# Tuning a minibinder against an NrtR winged helix domain

A phenylalanine sits among the leucines, alanines and valines of a largely helical site on our target, the NrtR DNA-binding winged helix domain-containing protein from Actinomycetes. The binder is a 71-residue minibinder. Every structure and outcome here comes from computational prediction, so real, measured binding may differ.

Target sequence: MDELAFDHRTILTDALERARSLLEYTTLATAFCAATFTINDLQKVYEIVWGIPVDPRNFRRKVKNVSGFVEDTGHRRHSNGRPAILYRPGPAHAPHPAMLRTSNGL

Starting binder: NNSSDISEEAKRKLRSIIRKLEKNPDKYASLISKLRKLLESGDVPKIILVIAFYEKTGGRFDLLEEFIKEI

This is the structural model for those sequences.
Amino acid sequence: MDELAFDHRTILTDALERARSLLEYTTLATAFCAATFTINDLQKVYEIVWGIPVDPRNFRRKVKNVSGFVEDTGHRRHSNGRPAILYRPGPAHAPHPAMLRTSNGL
Amino acid sequence: NNSSDISEEAKRKLRSIIRKLEKNPDKYASLISKLRKLLESGDVPKIILVIAFYEKTGGRFDLLEEFIKEI
């Protein structure tokens, strides 16, 4: 469905919210992580943009349910805690289902 | 921490866009000024959104110029 195109000003007035929806409907969030990243790294991108905390268990579940969003590299990041799976960007261009702010239980 | 890493990656990407614009500095003087102010502000959420808009629209400077006027 095309966005409203009545005039240039109306389109630009909605621009910031349209840009926020890009993180919900594309895989662009991975571009702000390192070449390999943990789910927690990816979660931080969404938390920064939304300005609110995201539940880690729900976020992990949503990421894993989105086909082709991320790919397990087979490597782990070892730290003082439990080793974390390292991912790379997957082949999908759009998350299905989308990474909606409201459905994350924010 | 990884929030600092995300901030630095976003800033790096914004600096890259600015460098592309600086190839035609007279044409894009206002946009370059606004993006430099954004970079200096450290508003990482807005920086991320500007980059996302730029990437989604295929790197069109004319659309970016109109977008930045509104935010």

That phenylalanine is the target's Phe32, which the binder meets with helices 1 and 3. Helix 3 also extends toward the target's Leu22 and Val49, while helix 4 lies by the target's Ala15 and Leu16. All substitutions are in the binder, and each mutant is built on and compared with the current lead, initially the starting design.

## 1. Glu9Asp, Val44Met and Phe67Leu

Glu9 in helix 1 rests on the target's Phe32, Val44 in helix 3 grazes the target's Ile48, and Phe67 in helix 4 covers the target's Ala15, Leu16 and Ala19.

Once these substitutions are introduced, the predicted interaction weakens. The mutant has no reliable placement, so its contacts are unknown. Asp and Leu both offer less nonpolar surface than the residues they replace, which may contribute.

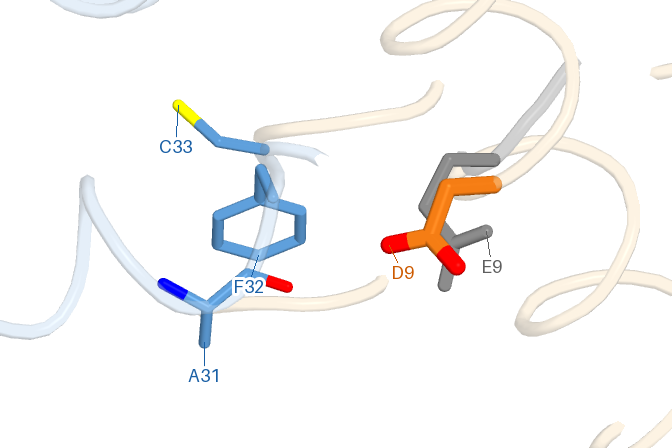
Glu9Asp beside the target's Ala31, Phe32 and Cys33, with the old side chain gray, the new one orange and target residues blue. Throughout, dashed lines are the polar contacts of just the one model drawn; some don't hold up in repeat predictions, and the text doesn't count them.

## 2. Ala10Thr and Lys13Arg

Both positions are in helix 1. Ala10 touches the target's Phe32, and Lys13 lies against the target's Ala31 and Phe32.

This form is predicted to perform worse than the current lead, and its position on the target is uncertain. Thr adds a branch and a hydroxyl, while Arg keeps the charge but has a broader tip. Either could crowd the aromatic ring.

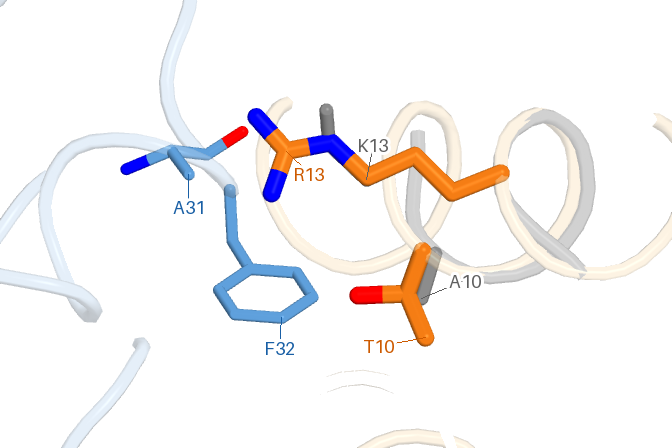
Lys13Arg and Ala10Thr, laid onto the earlier design's pose, with the target's Ala31 and Phe32.

## 3. Glu9Asp, Pro45Met and Lys56Ala

Glu9 contacts the target's Phe32. In helix 3, Pro45 meets the target's Ile48, and Lys56 leans on the target's Leu22.

The variant is expected to bind less tightly than the current lead, with no dependable pose to inspect. Asp again brings the charge closer to the backbone, possibly a poor match for Phe32. Losing the rigid proline or the lysine's long stem could matter just as much.

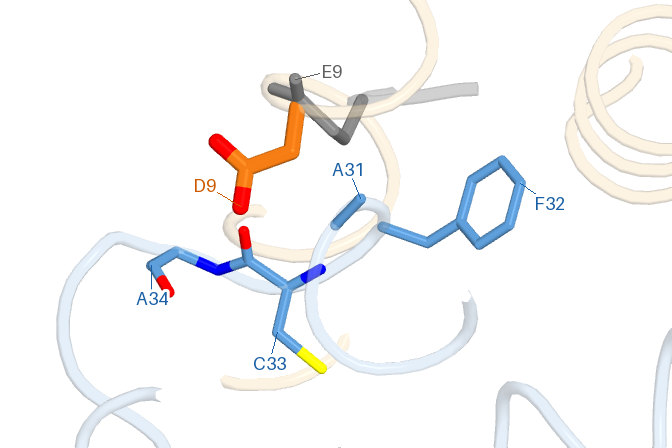
Glu9Asp near the target's Ala31, Phe32, Cys33 and Ala34.

## 4. Ile6Ala, Ala10Val and Glu70Asp

Ile6 in helix 1 spans the target's Phe32, Lys44, Val45 and Ile48. Ala10 adjoins the same Phe32, and Glu70 in helix 4 just brushes the target's Leu12.

With these substitutions, the modelled complex weakens, and no clear binding mode emerges. Trimming Ile6 plausibly gives up hydrophobic burial, and a branched Val10 may fit poorly, though the effects cannot be separated.

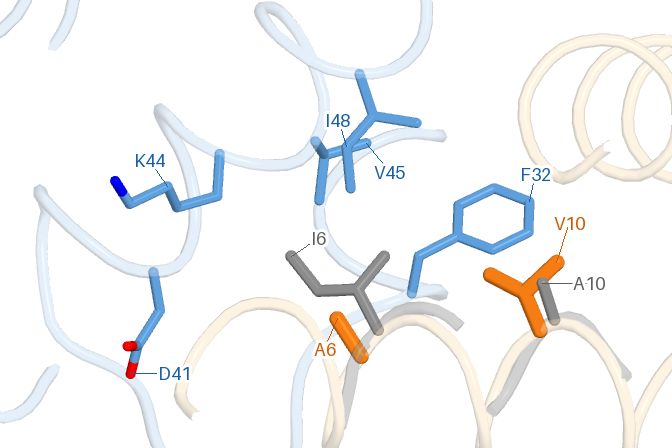
Ile6Ala and Ala10Val, overlaid on the earlier design's pose, with the target's Phe32, Lys44, Val45 and Ile48.

## 5. Glu55Ala, Lys56Met and Ile71Leu

Glu55 in helix 3 skims the target's Leu28, Lys56 touches the target's Leu22, and the terminal Ile71 rests on the target's Leu16.

After these changes, the predicted interaction stays about the same. Met56 reaches the target's Ala15 and Arg18 as well as Leu22, but neither Ala55 nor Leu71 holds a consistent contact. Gains and losses may cancel, or these positions may simply matter little. The current lead stands.

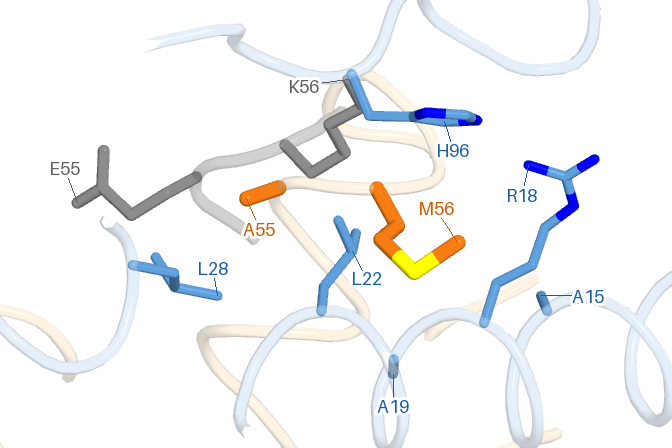
Lys56Met and Glu55Ala with the target's Ala15, Arg18, Leu22 and Leu28.

## 6. Asn2Pro, Lys56Ser and Glu70Leu

Asn2, in the N-terminal loop, hydrogen-bonds to the target's Asp41 and also touches the target's Lys44. Lys56 meets the target's Leu22, and Glu70 only grazes the target's Leu12.

In the prediction, this form performs on a par with the current lead, which stays in place. Pro2 still touches Asp41 without the hydrogen bond, Ser56 keeps Leu22, and Leu70 settles against the target's His8, Ile11 and Leu12. The binder's Ala10 and Ile71 lose their contacts. Apparently the hydrogen bond is dispensable, at least alongside this new packing.

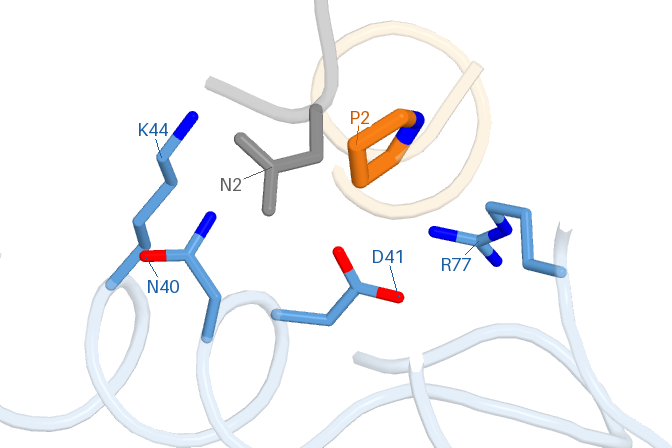
Asn2Pro beside the target's Asn40, Asp41 and Lys44.

## 7. Leu49Ile, Ala52Leu and Phe61Val

In helix 3, Leu49 nestles among the target's Leu16, Ala19, Arg20 and Val49, and Ala52 touches the target's Leu22. Phe61 in helix 4 has no lasting contact with the target.

This variant is predicted to bind more tightly and becomes the current lead, with all three substitutions carried forward. Ile49 keeps the same partners, and Val61 stays off the interface. Leu52 trades Leu22 for the target's Leu23, Leu28 and Phe32. Filling a hydrophobic pocket beyond alanine's reach is the likeliest explanation, although the substitution is not tested alone.

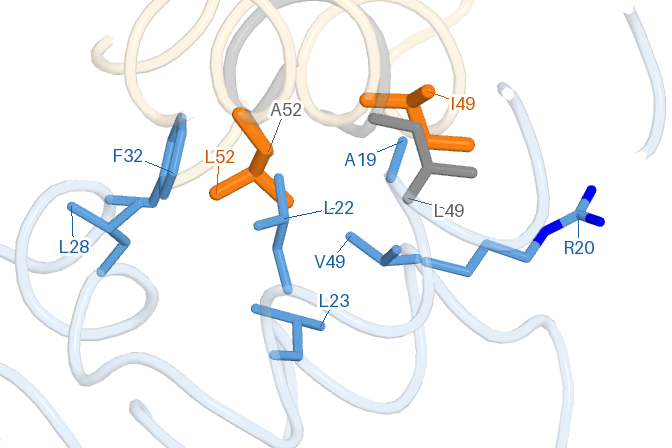
Leu49Ile and Ala52Leu among the target's Ala19, Arg20, Leu23, Leu28, Phe32 and Val49.

## 8. Glu9Ala, Lys13Tyr and Ile48Lys

All three original residues touch the target's Phe32. Lys13 also reaches the target's Ala31, and the binder's Ile48, in helix 3, meets the target's Val49.

Owing to this combination, the predicted complex weakens sharply and has no trustworthy pose. Lys48 is my main suspect, since burying a charge between phenylalanine and valine is costly. The shorter Ala9 and bulkier Tyr13 could add to the damage.

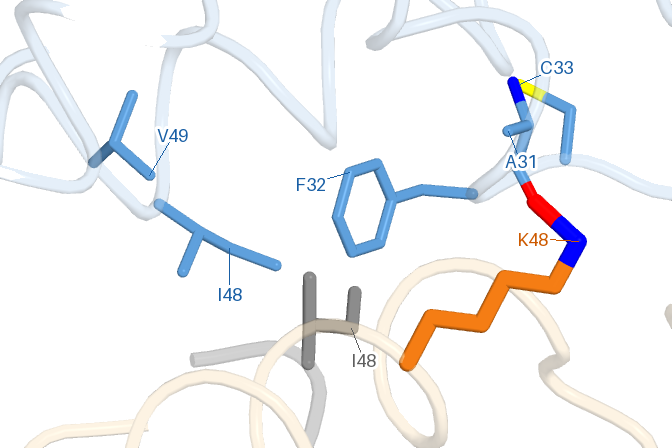
Ile48Lys facing the target's Phe32, Ile48 and Val49.

## 9. Val44Ala and Glu66Asp

Val44 makes glancing contact with the target's Ile48. Glu66, in helix 4, has no stable target partner in the current lead.

Once both are shortened, the modelled interaction weakens and the placement becomes unreliable. The old contacts do not explain this. Asp is less favorable in helices than Glu, so an effect on the binder's own fold is conceivable.

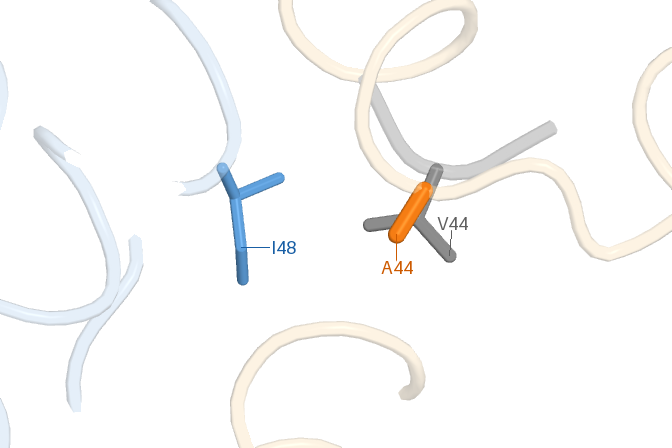
Val44Ala next to the target's Ile48.

## 10. Asp5Glu and Ile6Phe

Asp5 in helix 1 makes no sustained contact, while its neighbor Ile6 now lies against the target's Lys44, Val45 and Ile48.

Against the target, this form is predicted to perform far worse than the current lead, and it cannot be positioned with confidence. Asp to Glu is conservative, so the rigid Phe6 ring seems the likelier problem. Together with mutant 4, this suggests a space suited to a medium aliphatic side chain.

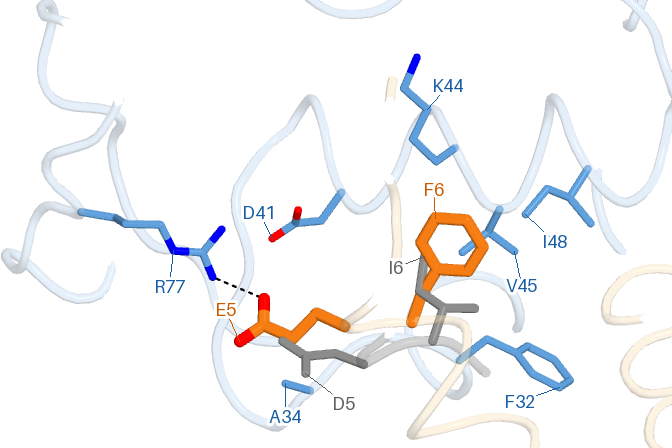
Ile6Phe and Asp5Glu near the target's Phe32, Lys44, Val45 and Ile48.

## 11. Ile49Ser, Leu52Met and Glu70Met

Ile49 contacts the target's Leu16, Ala19, Arg20 and Val49. Leu52 sits against the target's Leu23, Leu28 and Phe32, and Glu70 brushes the target's Leu12.

The variant is expected to bind less tightly than the current lead. Ser49 retains only Ala19. Met52 keeps leucine's partners and adds the target's Ala19 and Leu22, while Met70 lies on the target's Leu12 and Thr13. Both methionines gain contacts, so the loss probably comes from leaving a small polar serine in a hydrophobic hollow.

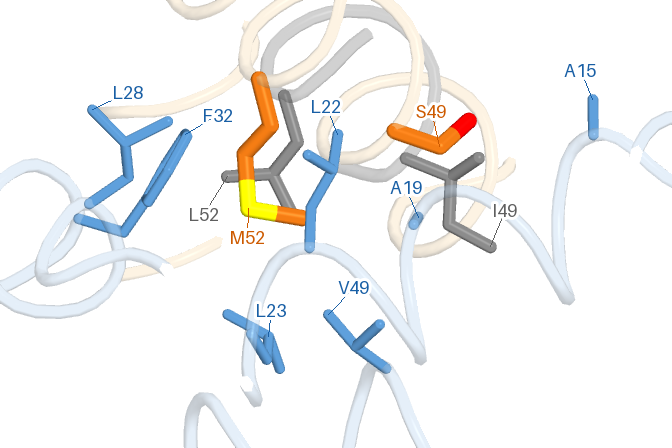
Leu52Met and Ile49Ser with the target's Ala19, Leu22, Leu23, Leu28, Phe32 and Val49.

## 12. Ala10Phe and Phe67Leu

Ala10 abuts the target's Phe32, and Phe67 covers the target's Ala15 and Ala19.

With this pair, the modelled complex becomes much weaker, and its geometry is uncertain. Every larger residue tried at position 10 appears in a poorer mutant, which suggests little room there. Leu67 also appeared in mutant 1, however, and may cover the target's alanines less well than a flat ring.

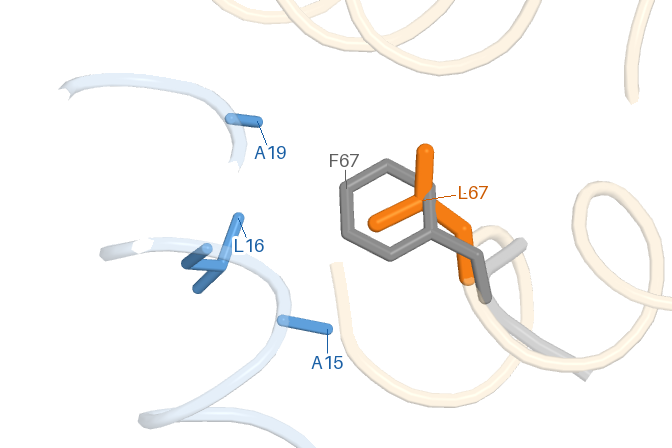
Phe67Leu, superimposed on the earlier design's pose, with the target's Ala15, Leu16 and Ala19.

## 13. Ile49Phe, Glu55Asp and Phe67Lys

Ile49 sits among the target's Leu16, Ala19, Arg20 and Val49. Glu55 skims the target's Leu28, and Phe67 lies over the target's Ala15 and Ala19.

Once these go in, the predicted interaction weakens greatly, leaving no credible pose. Phe49 may overfill a hollow that accepts Leu or Ile, and Lys67 would bring a charge to a nonpolar patch. Asp55's share is unknown.

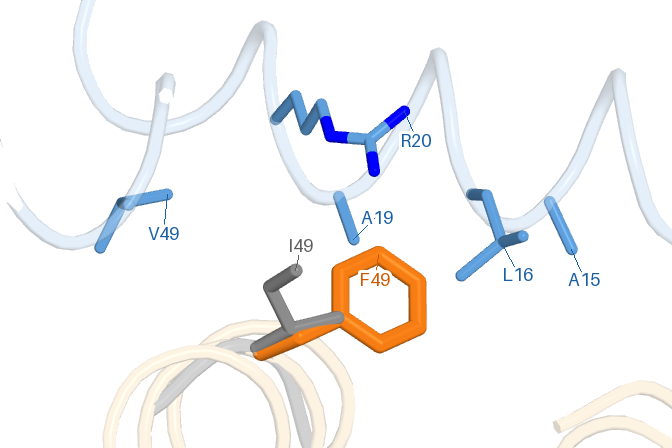
Ile49Phe, laid onto the earlier design's pose, with the target's Leu16, Ala19, Arg20 and Val49.

## 14. Val44Leu, Ile48Thr and Glu70Gln

Val44 and Glu70 lightly touch the target's Ile48 and Leu12, respectively. The binder's Ile48 bridges the target's Phe32 and Val49.

This form fares far worse than the current lead in the prediction, with no settled placement. Thr keeps isoleucine's branching but is smaller and polar, so, as with Lys48, lost hydrophobic packing is a reasonable inference. Leu44 is also suspect, because every mutant replacing Val44 has lost ground.

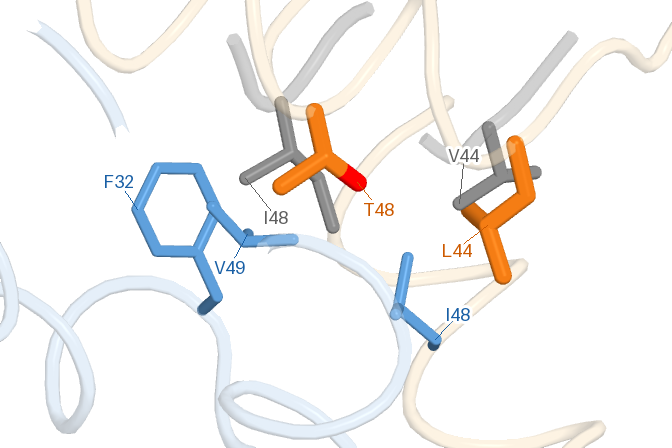
Ile48Thr and Val44Leu by the target's Phe32, Ile48 and Val49.

## 15. Asp5Ser, Lys20Val and Leu52Ala

Neither Asp5 nor Lys20, both in helix 1, holds a steady contact with the target. Leu52 engages the target's Leu23, Leu28 and Phe32.

Predicted binding is less tight than for the current lead. Ser5 and Val20 remain off the interface, and Ala52 only grazes the target's Leu22 and Leu28. The binder's Val44 sits more firmly on the target's Ile48, apparently without compensating. This supports the idea from mutant 7 that position 52 needs hydrophobic bulk.

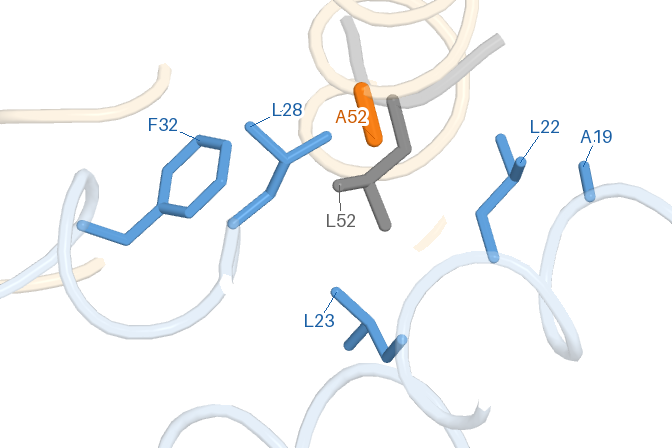
Leu52Ala with the target's Leu22, Leu23, Leu28 and Phe32.

## 16. Glu9Ile and Leu52Met

Glu9 rests on the target's Phe32, which Leu52 also touches along with the target's Leu23 and Leu28.

Owing to these substitutions, the predicted complex strengthens greatly, and both are kept in the new lead. Ile9 contacts the target's Phe32 and Cys33, replacing a charged group with hydrocarbon beside nonpolar residues. Flexible Met52 holds leucine's partners and adds the target's Leu22. Both plausibly improve burial, but the credit cannot be divided. Met52 also appeared in mutant 11, where Ser49 may have masked any benefit.

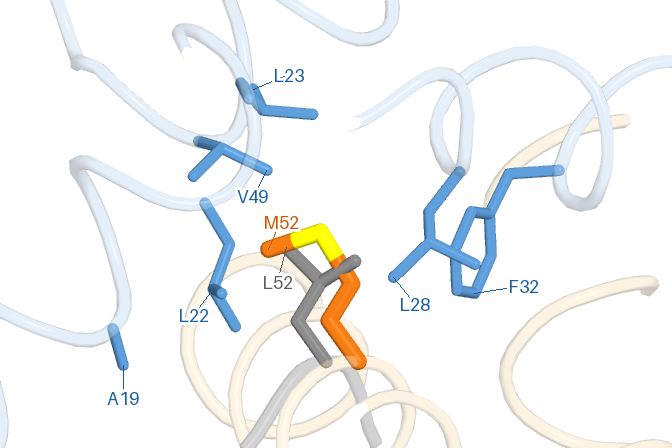
Leu52Met among the target's Leu22, Leu23, Leu28 and Phe32.

## What this target wants from a binder

Mutant 16 is the best design overall, with a confidently modelled interface and much stronger predicted binding than the start. It carries Glu9Ile, Leu49Ile, Ala52Met and Phe61Val.

Final binder: NNSSDISEIAKRKLRSIIRKLEKNPDKYASLISKLRKLLESGDVPKIIIVIMFYEKTGGRVDLLEEFIKEI

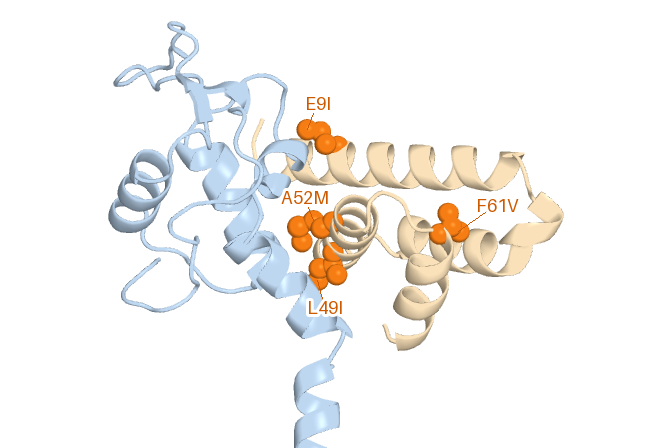
The final complex, with the target pale blue, the binder pale orange and side chains that differ from the start as orange spheres.

The predictions favor a close-fitting, nonpolar collar around the target's Phe32, formed by the binder's Ile9, Ala10, Ile48, Ile51, Met52 and Lys13, presumably through its hydrocarbon stem. Position 10 appears to need a small side chain, and position 52 a long hydrophobic one that reaches the target's Leu22, Leu23 and Leu28.

Around that collar, they favor Ile at binder position 6 against the target's Val45 and Ile48, Ile or Leu at 49 between the target's Leu16 and Val49, and Phe at 67 over the target's Ala15 and Ala19. Val44 is worth keeping, for unclear reasons, whereas binder positions 2, 55, 56, 70 and 71 tolerate some change.

Since every mutant combines substitutions, these preferences remain inferences. On that footing, the predictions argue against polar or charged residues at binder positions 48, 49 and 67, aromatic rings at 6, 10 and 49, and short side chains at 6, 9 and 52.